Side chains at the interface of a minibinder and an Oxalobacter NlpC/P60 protein

The surface covered by the binder was an exposed loop, largely nonpolar, together with parts of the helices on either side and a glutamate near each end. It belonged to an NlpC/P60 domain-containing protein from Oxalobacter, and the binder was a helical miniprotein of 73 residues. Nothing was measured at the bench: all structures and effects on binding were computed.

Target sequence: MTPAQITEYIGMPWVSGEWDCWAFFRHCQATYYGRDVPAVDVDALDLRQVITTMETHDERSNWFEVTDPKDGDAVLMQRNRYPSHIGMWVNVDGGKVLHCAQGMGVVCQTRQALALDGWGLMTFWHHR

Starting binder: MEEILKGLSPSSRRIFLLALKIAIRQYAKNGSPESKEQIRAPISWLLRKFSAYSPEIREYLEEKFEEIKRRRQ

This is the structural model for those sequences.
Amino acid sequence: MTPAQITEYIGMPWVSGEWDCWAFFRHCQATYYGRDVPAVDVDALDLRQVITTMETHDERSNWFEVTDPKDGDAVLMQRNRYPSHIGMWVNVDGGKVLHCAQGMGVVCQTRQALALDGWGLMTFWHHR
Amino acid sequence: MEEILKGLSPSSRRIFLLALKIAIRQYAKNGSPESKEQIRAPISWLLRKFSAYSPEIREYLEEKFEEIKRRRQ
Repeated sequence: MTPAQITEYIGMPWVSGEWDCWAFFRHCQATYYGRDVPAVDVDALDLRQVITTMETHDERSNWFEVTDPKDGDAVLMQRNRYPSHIGMWVNVDGGKVLHCAQGMGVVCQTRQALALDGWGLMTFWHHR
Repeated sequence: MEEILKGLSPSSRRIFLLALKIAIRQYAKNGSPESKEQIRAPISWLLRKFSAYSPEIREYLEEKFEEIKRRRQ
């Protein structure tokens, strides 16, 4: 995604079940990367169920973990033992995470800003 | 609707319609009280983002915002 495209979403409010972190991630993947990431019938505030469903779903074989994220890669985030939030890596200012967070809506943040919010543990996933 | 959106780029039009759809779906799903802010937020965001493009867009969004407020009273 380009900076101009990202700017069009900034501040768009988080809405449970309609525009949460998962819905926004899926929207970006479909719209800008041509990837049809499946909707899962789970509580968006419990991303563990989403990740577990994906681990047993055919879609899981489309993603592999990387250490150096690239534009459009998935970013799984956790404050505690389990991932509970998802964003997308974008090539802005050397790399930022674009995500939709409860209370903030759509934001584009550095890894440092996310760490200060308690999201210091991240993994990165590239689509085949 | 199409005449109202005439001045928007294809991407801006897509985002406008997406946010409006989210607002409408929240009303359709609401069988119990929820935060008024969460229900109104997509329309309020649209007003902040698009009201400067034309008087027609601002008028449409303001009417939608008032409609949402009336239905939640």

From the binder's second helix, Ile15, Leu18 and Ile22 lay across the site, while Arg25 and Lys29 formed salt bridges with target Glu18. From its third helix, Trp45 covered target Gly11, Met12 and Pro13. Each mutant was made from, and compared with, the best design up to that point, called the parent. Edits always refer to the binder.

I15K+L18I+A41V changed residues that rested on target Glu8 and Tyr9 (Ile15), target Met12, Trp19 and His27 (Leu18), and target Pro13 (Ala41). The calculation strongly disfavored this mutant. It could not be placed reliably on the target. Putting a charge into the packed site at position 15 may have hurt, but the edits were not separated here.

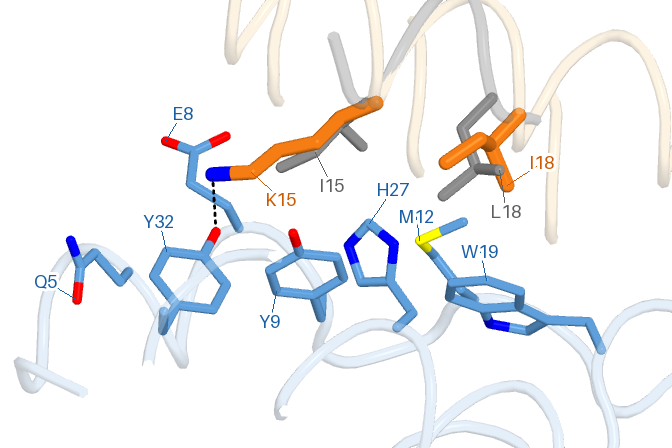
I15K and L18I near target Glu8, Tyr9, Met12, Trp19 and His27, with old side chains gray, new ones orange and target residues blue. Each close-up shows one of several predicted models, with close polar atoms joined by dashes; the text follows the consensus of the predictions, so the two can differ.

Q26K replaced a second-helix glutamine that leaned on target Val15. Predicted affinity was higher, and the mutant became the parent. The lysine kept that contact, reached target Glu18 and hydrogen-bonded to the backbone of target Ser16, as binder Gln38 now did too. A flexible, positive side chain probably suited this acidic end of the loop.

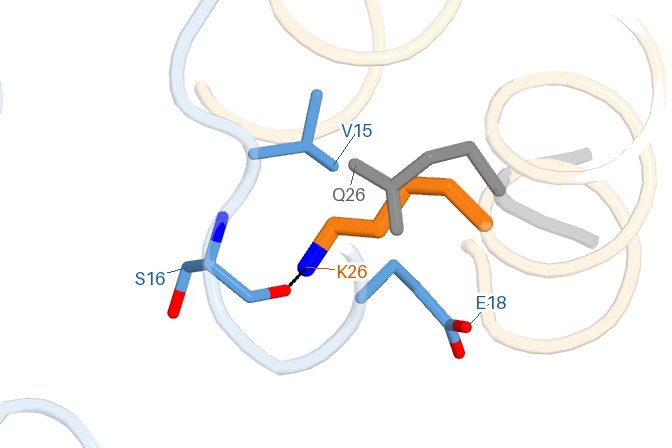
Q26K with target Val15, Ser16 and Glu18.

W45N replaced the tryptophan that lay over target Gly11 through Pro13 and hydrogen-bonded to the backbone of target Ile10 and Gly11. The result was expected to be a much weaker binder, and no dependable complex emerged. Asparagine can donate hydrogen bonds, but presumably could not replace the indole's broad surface.

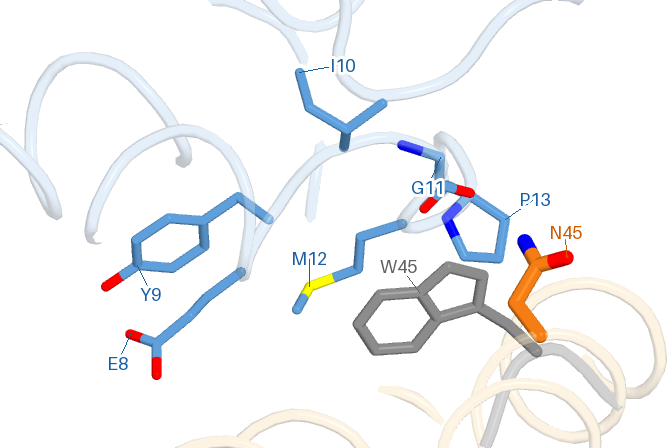
W45N laid onto the parent's pose, beside target Ile10, Gly11, Met12 and Pro13.

P42V altered a third-helix proline touching target Pro13 and Val15. The calculation favored it, and it joined Q26K in the parent. Valine touched only target Pro13, but binder Lys26 and Gln38 gained hydrogen bonds to the target Ser16 side chain. Removing the proline may have let the helix settle better against the loop.

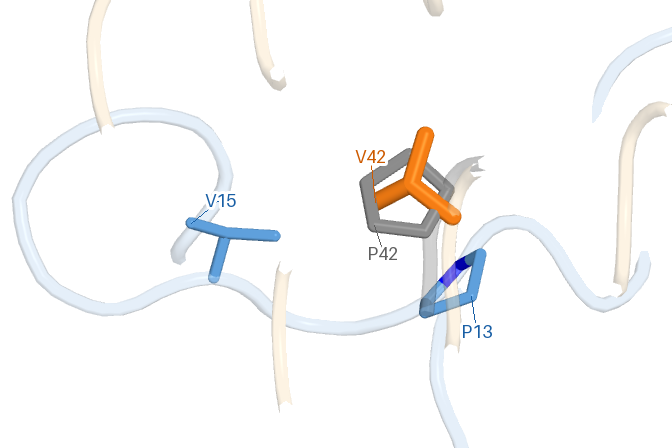
P42V with target Pro13 and Val15.

F16A+K69R+R72M changed one second-helix and two fourth-helix residues, none in steady contact with the target. Predicted affinity fell. The replacements made no lasting contact either, so the interface offered no explanation, though losing the phenylalanine might have loosened the binder's own fold.

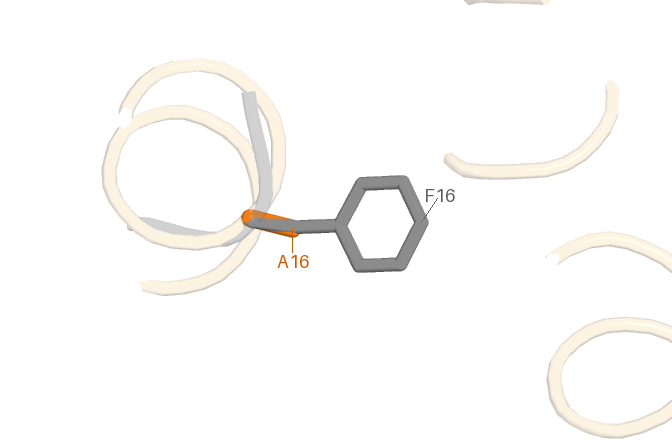
F16A, with no target residue near enough to draw.

K29R exchanged the second-helix lysine paired with target Glu18. Predicted affinity was essentially unchanged, and the parent was kept. Arginine preserved the salt bridge and added packing against the glutamate, suggesting that the charge was what counted.

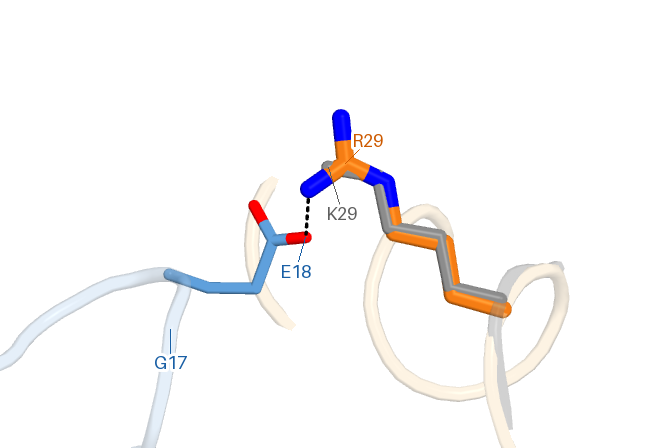
K29R with target Gly17 and Glu18.

S32T added a methyl group to a loop serine that had no regular partner on the target. The calculation had no real preference, so serine stayed. Threonine likewise remained out of contact.

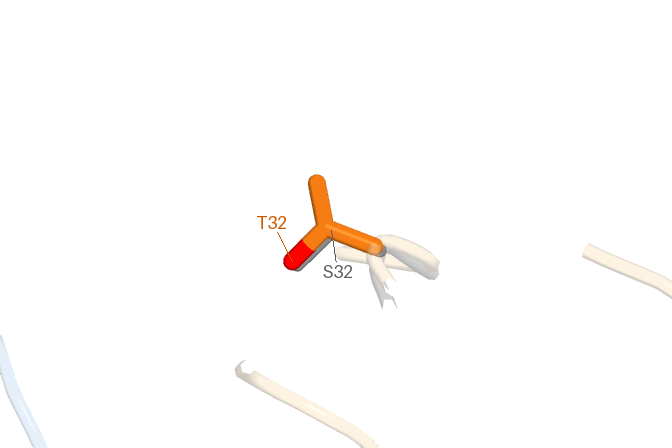
S32T, with no target residue within drawing range.

S12A+A19V+F50W changed Ser12, which grazed target Glu8, along with Ala19 in the same helix and Phe50 in a loop, neither in steady contact. This mutant was expected to bind more weakly. Ala12 lost the contact, Val19 brushed target Met12, and Trp50 lay against target Glu8. Binder Leu18 and Val42 also met target Met12, and Trp45 reached target Tyr9. The extra contacts evidently did not add up to a better fit.

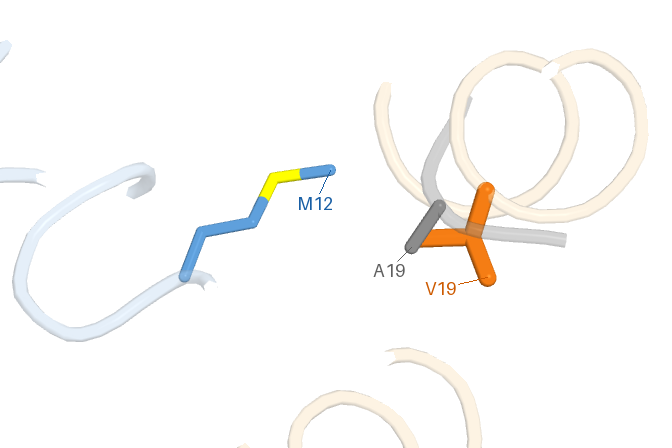
A19V from the combined mutant, with target Met12.

A19V then came alone, enlarging that same noncontacting alanine. It was disfavored by the calculation. Both the valine and binder Ile15 now pressed on target Met12. This edit could account for the previous loss, perhaps because a branched side chain crowded the methionine or suited the helix less well.

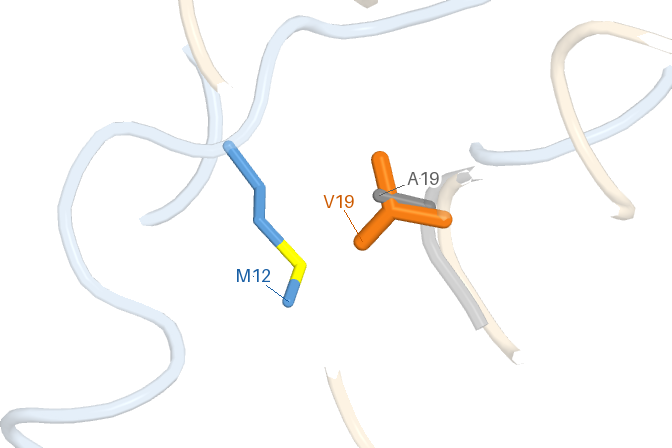
A19V alone, with target Met12.

L18I reshaped the leucine that sat against target Trp19 and His27. Predicted affinity hardly moved, and leucine was retained. Isoleucine held both contacts and, along with binder Ala19, picked up target Met12. Either isomer seemed to fill the site, making this edit an unlikely sole cause of the first mutant's result.

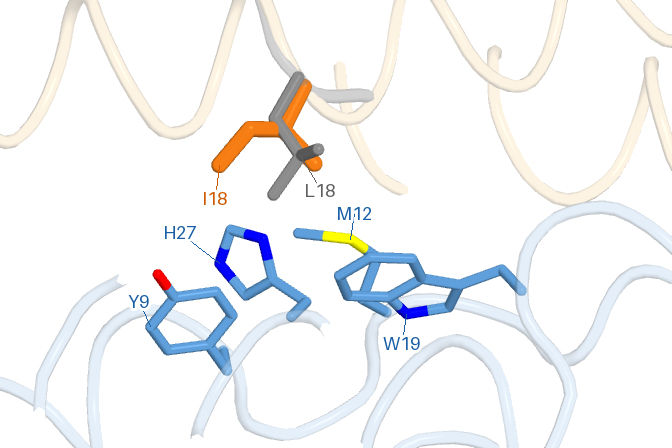
L18I with target Tyr9, Met12, Trp19 and His27.

I22G removed the side chain lying on target Val15 and Trp19. Predicted affinity dropped sharply. Glycine only skimmed target Glu18, and new contacts from binder Arg14 to target Thr31 and Tyr32, and from binder Ala19 to target Met12, did not compensate. The likely costs were lost hydrophobic burial and a less stable helix.

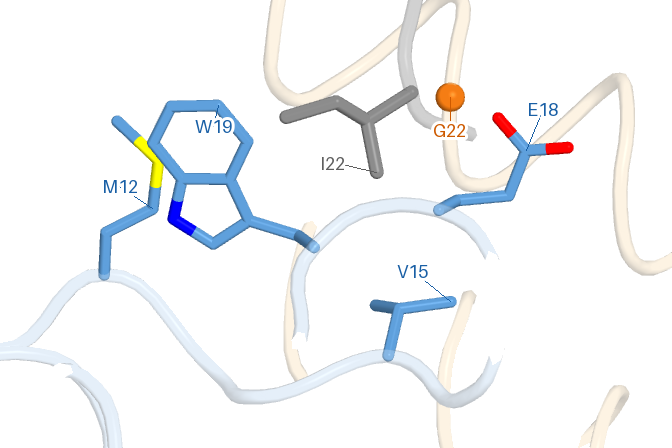
I22G with target Met12, Val15, Glu18 and Trp19.

K49R changed a third-helix lysine hydrogen-bonded to the backbone of target Glu8. The mutant was expected to bind about as well as the parent, which stayed in place. Arginine rested on that glutamate without the bond, so the bond itself appeared dispensable.

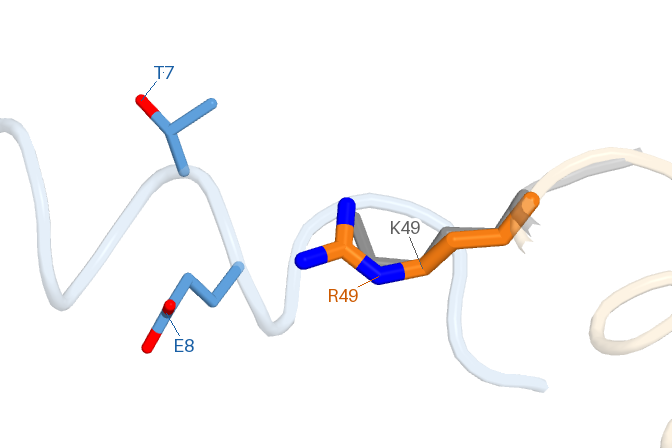
K49R with target Thr7 and Glu8.

K26R+Q38E+I39V altered both residues that touched target Val15 and bonded to target Ser16, plus the noncontacting Ile39 in the third helix. The calculation rated it level with the parent, and it was not carried forward. Arg26 kept only target Val15, Glu38 kept that contact and the bond to the target Ser16 backbone, and Val39 stayed clear. The full hydrogen-bond network was apparently unnecessary, at least in this combination.

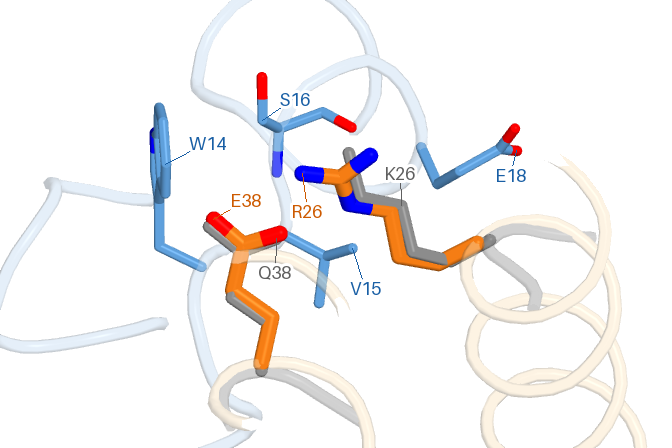
K26R and Q38E with target Trp14, Val15, Ser16 and Glu18.

S12N+R14Y+L18A fell along the second helix, where Ser12 grazed target Glu8, Arg14 had no steady partner, and Leu18 covered target Trp19 and His27. A far weaker binder was predicted. Asn12 still grazed the glutamate, and Tyr14 lay against target His27 and Thr31, hydrogen-bonding to the latter. However, Ala18 lost touch with the target, and binder Trp45 lost its bond to target Gly11. Truncating the leucine was the most plausible cause, though it was not tested alone.

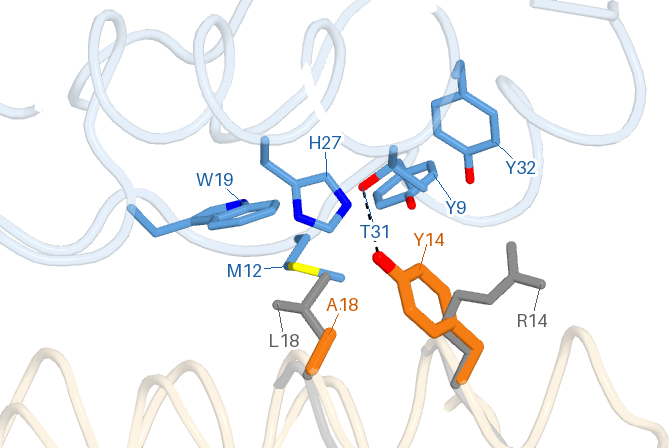
R14Y and L18A with target Trp19, His27, Thr31 and Tyr32.

K49P returned to the lysine bonded to the target Glu8 backbone. The calculation heavily disfavored it. Proline made no steady contact, although binder Ser12 gained a hydrogen bond to target Glu8 and Trp45 met target Tyr9. Since arginine had given up the same backbone bond harmlessly, helix distortion or loss of the long, positive side chain was the likelier reason.

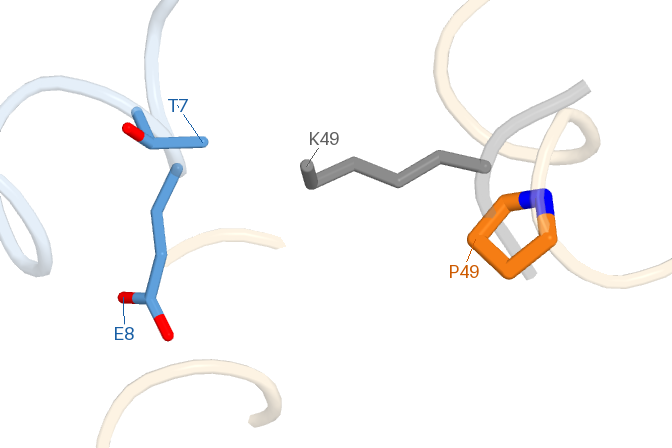
K49P with target Thr7 and Glu8.

K26F replaced the lysine engaging target Val15, Ser16 and Glu18. Predicted affinity was much lower. The ring touched the same residues but offered neither charge nor hydrogen bonds. Binder Gln38 also lost target Val15 and its bond to the target Ser16 side chain, and Trp45 lost its bond to target Gly11. A rigid, nonpolar group here seemed to unsettle contacts along the loop.

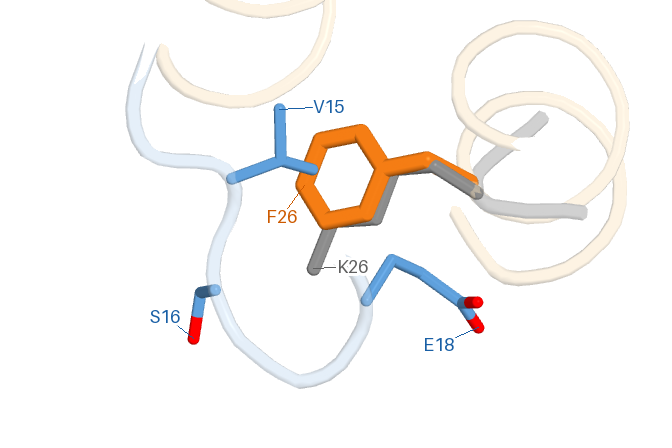
K26F with target Val15, Ser16 and Glu18.

S11P+S12A+L46I changed two serines early in the second helix, both in glancing contact with target Glu8, and a noncontacting third-helix leucine. The mutant was expected to be a stronger binder and became the parent. None of the new residues held a target contact, but binder Arg14 settled against target Thr31. Proline is often comfortable at a helix start and alanine favors helices, so the benefit may have been indirect. No single edit could be credited.

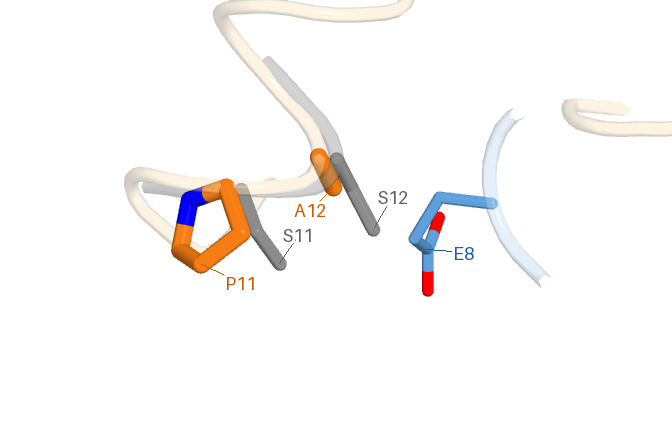
S11P and S12A with target Glu8.

That mutant was the best design overall, carrying S11P+S12A+Q26K+P42V+L46I. Its interface was modelled with confidence, and its predicted affinity was far higher than at the start.

Final binder: MEEILKGLSPPARRIFLLALKIAIRKYAKNGSPESKEQIRAVISWILRKFSAYSPEIREYLEEKFEEIKRRRQ

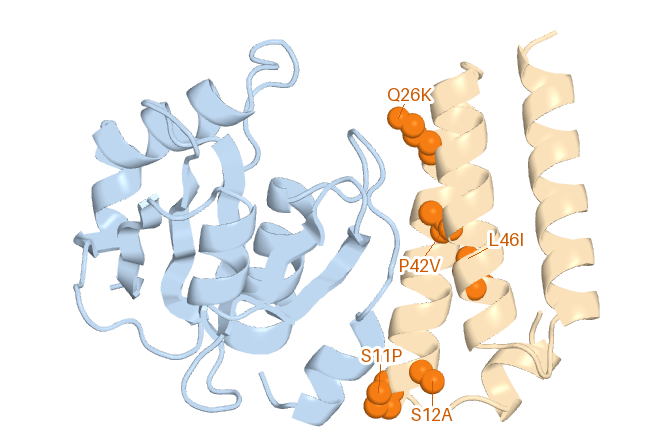
The final complex, with the target pale blue, the binder pale orange and side chains differing from the start as orange spheres.

For this target, the predictions favored a hydrophobic center: binder Ile15 on target Glu8 and Tyr9, leucine or isoleucine at 18 on target Trp19 and His27, and Ile22 on target Val15 and Trp19. They also favored tryptophan at 45 along target Ile10 through Pro13, with binder Ala41 and Val42 against that proline. At the rim, they suited positive side chains at binder positions 25, 26 and 29 near target Glu18 and at 49 near target Glu8, with a polar residue at 38 bonding to target Ser16. They argued against shrinking binder positions 22, 45 and probably 18, and against valine at 19, phenylalanine at 26, or proline within the third helix.